Researcher: The target is a rhodanese-like domain-containing protein from Bacillales: MEHQPLSVDNLVQKTKDKAPLVLLDVRDAEKFRTGSLQLDGVPLLHLPYAAMQEKNGLSELIANLPPEAQIVTVCTSGNKAEKAAALLREQGLTALSLNGGLTAWRKQNGEK

The starting binder is a nanobody: EVQLVESGGGLVQAGGSLRLSCVASGISASLNFTAWYRQPPGNERDWVATIFRTEKNYADSVKGRFTVSRDNAKNTLYLQMNSLEPEDTATYYCWDWKNYIWGQGTLVTVSS

Here is the predicted structure of the unmutated complex.
């Protein structure tokens, strides 16, 4: 239950509850530069999944986030984001992935 | 204890520019994950911009007009505001995500 990917609807509801959310886009830099999901008042961070897997790849993120922050990982379709969320949970962080990724978000919130 | 002090606010005509500063001080002061918020008169605080290391994100209402930056040697976060509009009138606050600390704010008034 607590580790199930978030739907687009559930993510939108969390922003309305003013939960302490952080978005983490885990795509490579080239894809990130084309644009990402943005929610007003929710910080958007970028850390490529490949970098997360490197030795000490999570050290900077851990050092700069409070332990109670909820991290929502995002990628194009959701698969890499779920792997990223699992890595974050192994480090004691609260993390869930966005189900269907940016593809699902854009379909519901602005496909054009 | 970490403290944030904003400065640079004032009265400016529409179309003008201002540069706000947020100086961090204290034993563990860091601006690696910080944000600018603003509170228009009689309203809630609205997110303006976030910086995490080198990643920068902006609210749609300020994209292209505002630029956030950081000078680590001076422990100072900046907000360069160009093409100011009366709707930008607000008290501007910096926010440190790591320590959950607000500054005291600096008032910006944009006259038509």
């Amino acid at each position: 239950m607590e580790h199930q990917p978030l739907s687009v609807d559930n993510l939108v509801q969390k922003t309305k509850d003013k939960a302490p959310l952080v978005l983490l886009d885990v795509r490579d830099a080239e894809k990130f530069r084309t644009g990402s999901l943005q929610l007003d008042g929710v910080p958007l961070l970028h850390l490529p999944y490949a970098a997360m897997q490197e030795k000490n790849g999570l050290s900077e993120l851990i050092a700069n986030l409070p332990p109670e922050a909820q991290i929502v990982t995002v990628c194009t379709s959701g698969n890499k984001a779920e792997k990223a969320a699992a890595l974050l949970r192994e480090q004691g962080l609260t993390a869930l992935s966005l189900n269907g990724g940016l593809t699902a978000w854009r379909k519901q919130n602005g496909e054009k | 204890e970490v403290q944030l002090v904003e400065s640079g606010g004032g009265l400016v005509q529409a179309g003008g520019s201002l540069r706000l500063s947020c100086v961090a001080s204290g034993i563990s002061a860091s601006l690696n994950f910080t944000a600018w918020y603003r509170q228009p008169p009689g309203n809630e605080r609205d997110w303006v911009a976030t910086i995490f290391r080198t990643e920068k994100n902006y609210a749609d209402s300020v994209k292209g007009r505002f630029t956030v930056s950081r000078d680590n040697a001076k422990n100072t976060l900046y907000l360069q505001m160009n093409s100011l509009e009366p709707e930008d009138t607000a008290t501007y606050y910096c926010w440190d995500w790591k320590n959950y600390i607000w500054g005291q704010g600096t008032l910006v008034t944009v006259s038509s």

Modeller: All structures and binding outcomes here are computer predictions, not measurements.

Researcher: What does F52->Y/E55->Q/N57->Q do in the binder's CDR2, given that the starting design has no reliable pose to show contacts?

Modeller: Predicted binding is improved, and this candidate becomes the parent for further changes. Y52 rests against target L45 and N64, Q55 hydrogen-bonds to target H46's backbone, and Q57 meets target L44. No single change can take the credit.

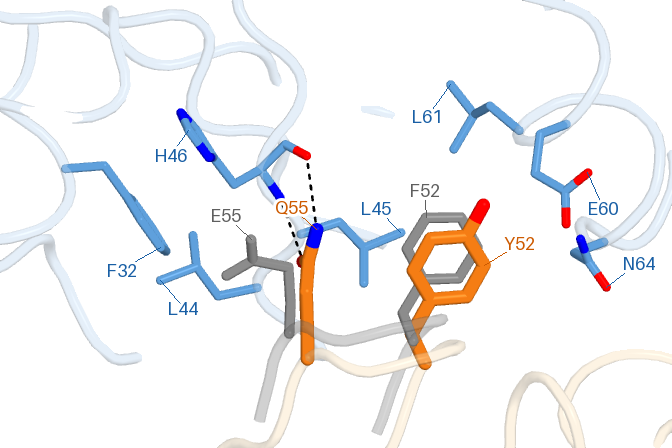
F52->Y/E55->Q near target L45, H46 and N64, with old side chains gray, new ones orange and target residues blue. These views use one predicted model apiece and draw its polar contacts as dashes; the text goes by what most predictions agree on, which may be fewer bonds.

Researcher: And R53->N/Q55->N? Binder R53 forms a salt bridge with target E60, while Q55 holds target H46.

Modeller: Predicted affinity is lower, with no dependable pose. The shorter asparagine may not reach the H46 backbone, though the two changes aren't separated.

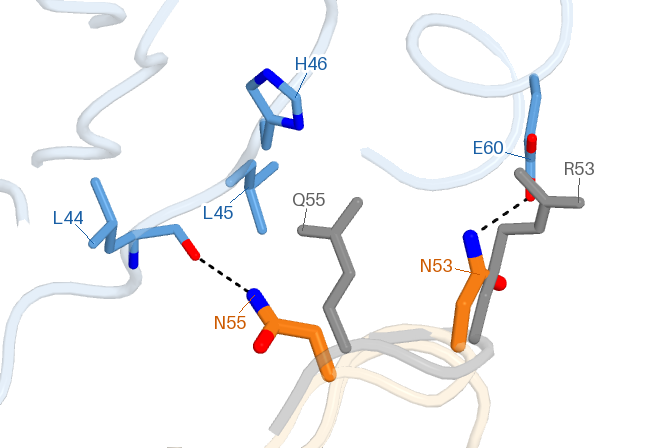
R53->N/Q55->N near target H46 and E60.

Researcher: What about F33->D/K98->Y? Binder F33 lies against target V22, P43, L45, N64 and L65; K98 grazes target A63, N64 and P66.

Modeller: Predicted binding is greatly reduced, and placement becomes uncertain. Burying a charge against that mostly hydrophobic patch is a plausible cost.

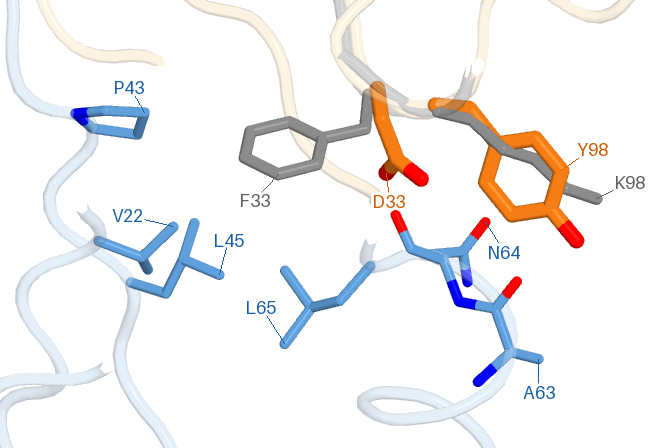
F33->D/K98->Y, overlaid on the parent's pose, near target V22, P43, L45 and N64.

Researcher: How does F33->G/T50->I/Y52->V fare? Binder F33 covers that patch, T50 brushes target P43, and Y52 meets target L45 and N64.

Modeller: Predicted affinity is much lower, without a settled pose. Removing both aromatic rings probably leaves too little to pack against the target.

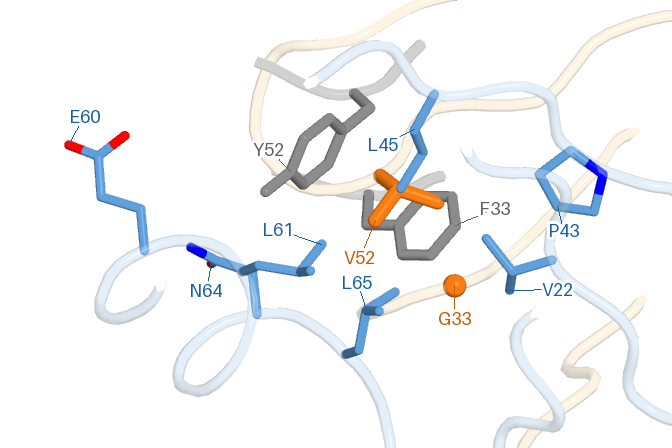
F33->G/Y52->V near target V22, P43, L45 and N64.

Researcher: What happens with R53->L alone, replacing the arginine paired with target E60?

Modeller: Predicted binding is greatly improved, making this the parent. L53 still lies against E60, and binder N32 gains packing and a hydrogen bond with target N64. The salt bridge appears dispensable; a compact hydrophobic side chain may let the neighbouring loops settle better.

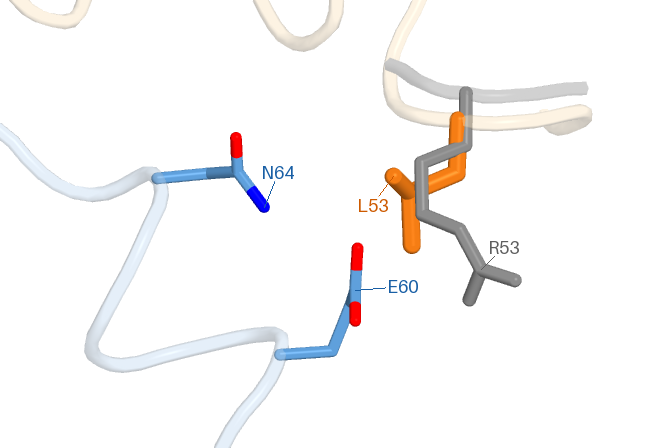
R53->L near target E60 and N64.

Researcher: And Q55->F, at the glutamine bonded to target H46's backbone?

Modeller: Predicted affinity is far lower, and no trustworthy pose emerges. A phenyl ring cannot make that hydrogen bond, which likely explains the loss.

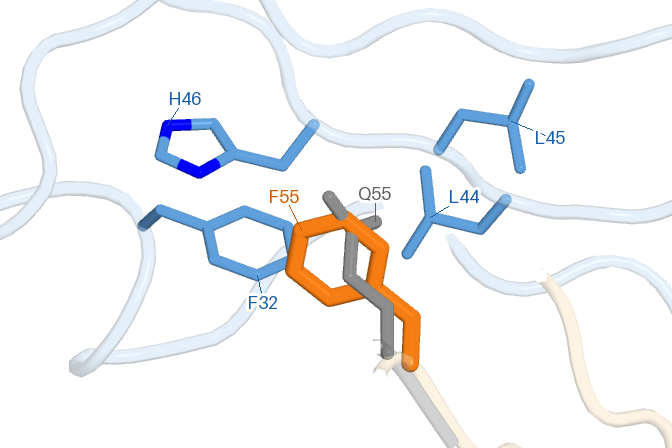
Q55->F near target L44, L45 and H46.

Researcher: What of Y52->W/Y58->R/W97->F? Binder Y52 now touches target L45 and L61, Y58 skims target Q38, and W97 sits on target P43.

Modeller: Predicted binding is sharply reduced. W52 adds contacts with target E60 and N64, and F97 keeps P43, but R58 has no stable partner and binder W47 leaves target D40. The bulkier ring at 52 might shift the binder, although the cause isn't isolated.

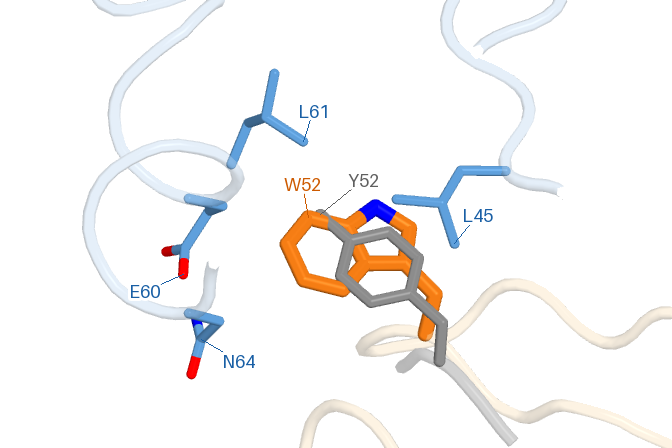
Y52->W near target L45, E60, L61 and N64.

Researcher: How about S30->W/F33->Y in CDR1? S30 lightly touches target N64, and F33 covers the hydrophobic patch.

Modeller: Predicted affinity is much lower, with the pose unresolved. Tyrosine's hydroxyl may be costly to bury, or tryptophan may crowd the loop.

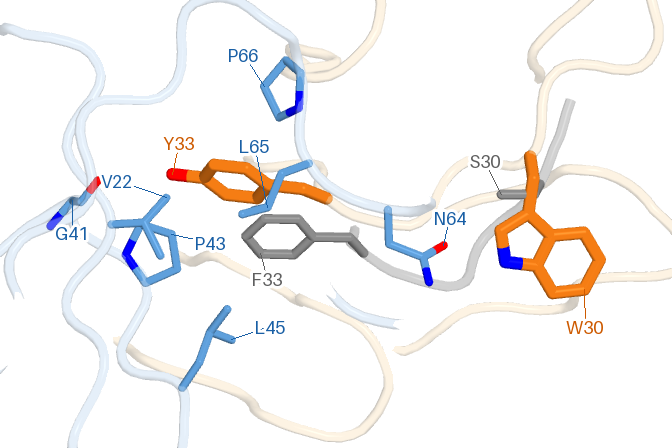
S30->W/F33->Y near target V22, P43, L45 and N64.

Researcher: And T34->A/Y100->R? Binder T34 has no lasting contact, while Y100 in CDR3 leans on target P20 and P66.

Modeller: Predicted binding is improved, and both changes carry forward. R100 keeps both proline contacts and adds a salt bridge with target E68. That pairing may help, but A34, still without a contact, could act indirectly.

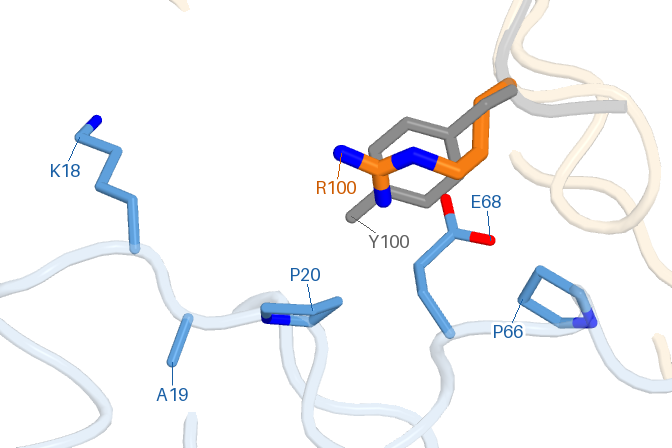
Y100->R near target P20, P66 and E68.

Researcher: What does F33->I/Y52->L do? Binder F33 contacts target V22, P43, L45 and P66, and Y52 shares L45.

Modeller: This candidate has far lower predicted affinity and no reliable placement. Hydrophobicity alone seems insufficient for this pair, so shape probably matters.

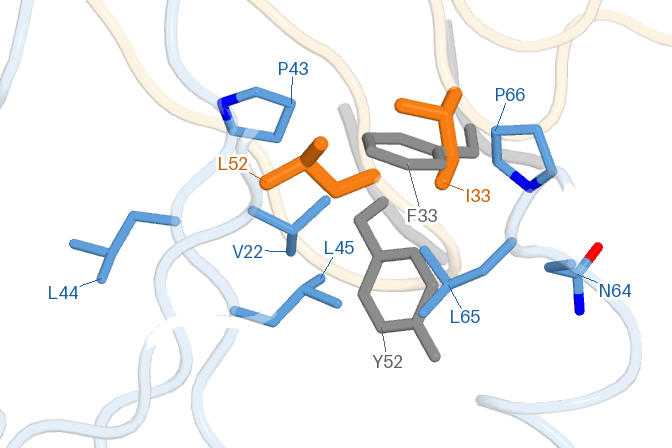
F33->I/Y52->L near target V22, P43, L45 and P66.

Researcher: Then Y52->E/Q55->S/R100->D? The old residues engage target L45, H46, and P20, P66 and E68, respectively.

Modeller: Predicted binding is greatly reduced, leaving no clear pose. Glutamate may suit L45 poorly, serine may fall short of H46, and aspartate could repel E68.

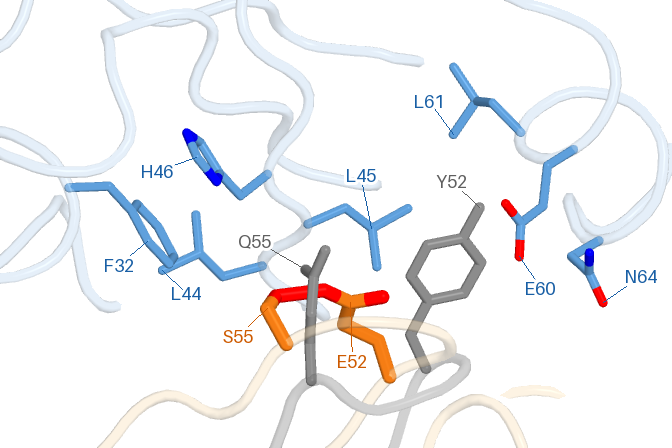
Y52->E/Q55->S near target L45, H46 and E60.

Researcher: What about F33->W/Y52->I/Y58->S? Binder F33 and Y52 cover the patch around target L45, and Y58's backbone bonds to target Q38.

Modeller: Predicted affinity is much lower. Yet W33 contacts more of the patch and bonds to target N64's backbone, I52 touches target P43 and L45, and S58 keeps its bond. Binder K98 and R100 lose packing against target N64 and P66, respectively, so CDR3 may be displaced.

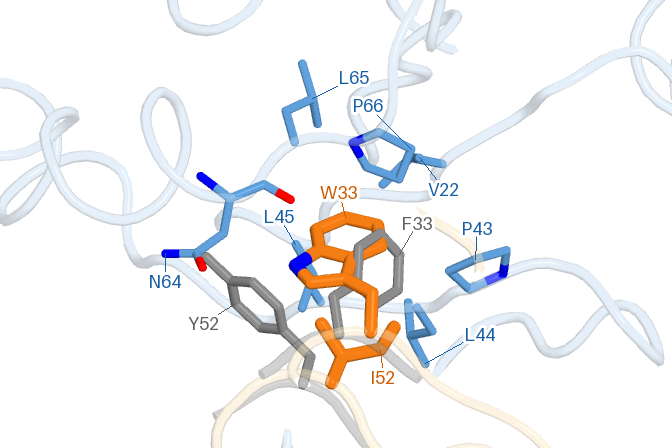
F33->W/Y52->I near target P43, L45, N64 and P66.

Researcher: And F33->L/W97->F? Both old rings touch target P43, with F33 also covering target V22, L45 and P66.

Modeller: Predicted binding is essentially unchanged, so the parent stays. L33 retains only P43, while F97 spreads across target P20, V22, P43, L65 and P66. One position appears to compensate for the other.

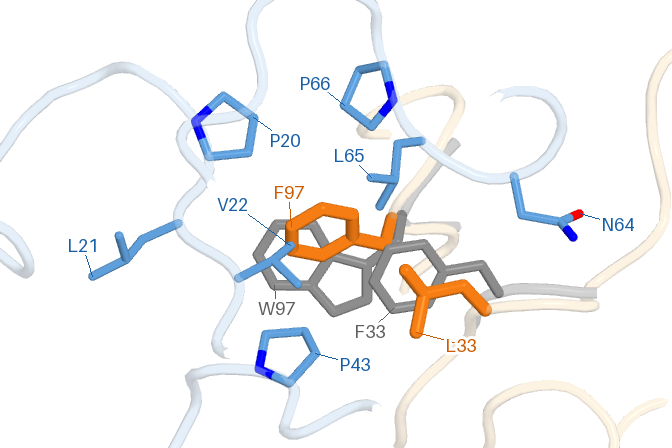
F33->L/W97->F near target P20, V22, P43 and P66.

Researcher: What does Y52->K do alone, where the tyrosine meets target L45?

Modeller: Predicted affinity is far lower, with no convincing pose. A flexible, charged side chain is probably a poor substitute for a ring against leucine.

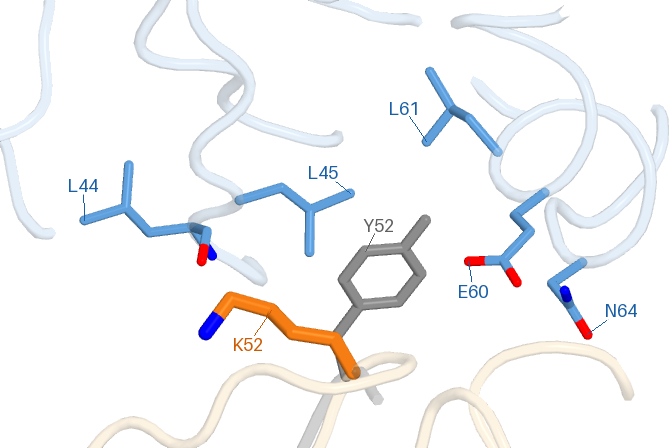
Y52->K near target L45, E60 and N64.

Researcher: How about Y52->E/R100->K? Binder Y52 rests on target L45, and R100 spans target P20, P66 and E68.

Modeller: Predicted binding is strongly reduced, and the pose is uncertain. Lysine preserves the positive charge at 100, so the new charge at 52 is the likelier cause, though both could contribute.

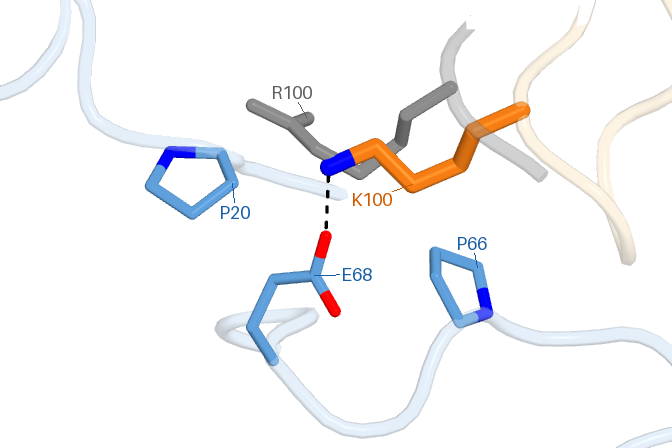
R100->K near target P20, P66 and E68.

Researcher: And T54->D/N99->R, at two binder loop positions without steady target contacts?

Modeller: Predicted affinity is higher, and this becomes the parent. Neither new residue engages the target consistently, so the contacts don't explain the gain.

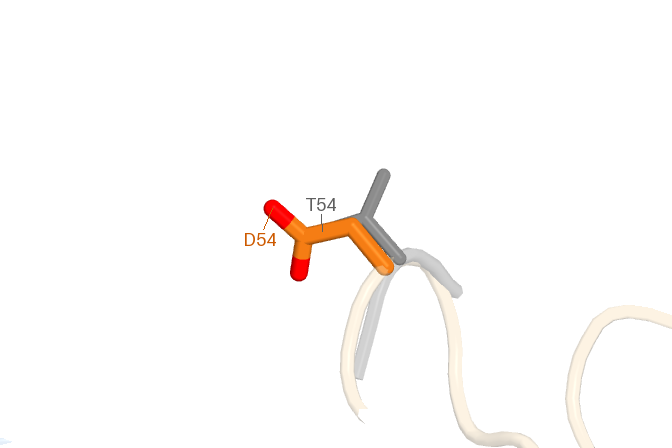
T54->D, with no target residue near enough to draw.

Researcher: What about K98->I? The lysine now hydrogen-bonds to target A63's backbone and lies against target N64.

Modeller: Predicted binding is greatly reduced. I98 only grazes target P66 and E68, and binder R100 loses its packing against both prolines. The lysine may anchor CDR3 at the end of the target helix.

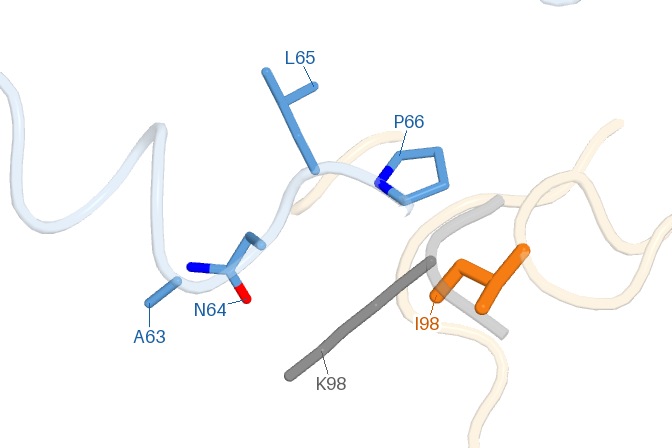
K98->I near target A63, N64 and P66.

Researcher: And Q55->N/K98->M, at the residues bonded to the backbones of target H46 and A63?

Modeller: Predicted affinity is much lower. N55 just brushes target L45, M98 rests on target L65 and P66, and binder F33 loses L45. Binder T50 and Q57 gain packing with target P43, but that apparently cannot replace the two lost hydrogen bonds.

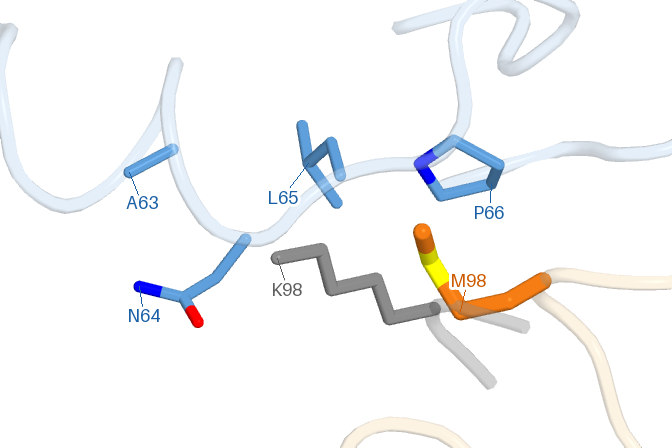
K98->M near target A63, N64, L65 and P66.

Researcher: Which design comes out best overall?

Modeller: The one carrying T34->A/F52->Y/R53->L/T54->D/E55->Q/N57->Q/N99->R/Y100->R, with a confidently modelled interface and far higher predicted affinity than the start: EVQLVESGGGLVQAGGSLRLSCVASGISASLNFAAWYRQPPGNERDWVATIYLDQKQYADSVKGRFTVSRDNAKNTLYLQMNSLEPEDTATYYCWDWKRRIWGQGTLVTVSS

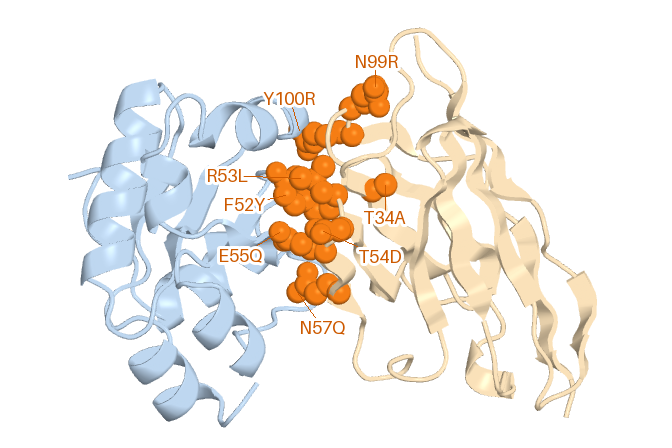
The whole final complex, with the target pale blue, the binder pale orange and side chains differing from the start as orange spheres.

Researcher: What does this target want from a binder?

Modeller: The predictions favor well-fitted rings over the target's V22, P43, L45 and P66 patch, supplied here by binder F33, Y52 and W97. They prefer leucine to arginine at binder position 53, even beside acidic target E60.

Around that core, they favor long polar side chains that reach the target's backbone: binder Q55 to H46, Q57 to L44 and K98 to A63. Binder N32 and Y58 add hydrogen bonds to target N64 and Q38, framework W47 covers the target loop around D40, and R100 lies on target P20 and P66. Its salt bridge to E68 does not persist in the best design.

The predictions argue against charge at binder position 52 and nonpolar replacements at 55 or 98. Shortening Q55 or replacing F33 also looks risky, though that evidence comes from combined changes, and F33->L/W97->F is tolerated. Extra contacts from a larger ring are no guarantee of higher predicted affinity.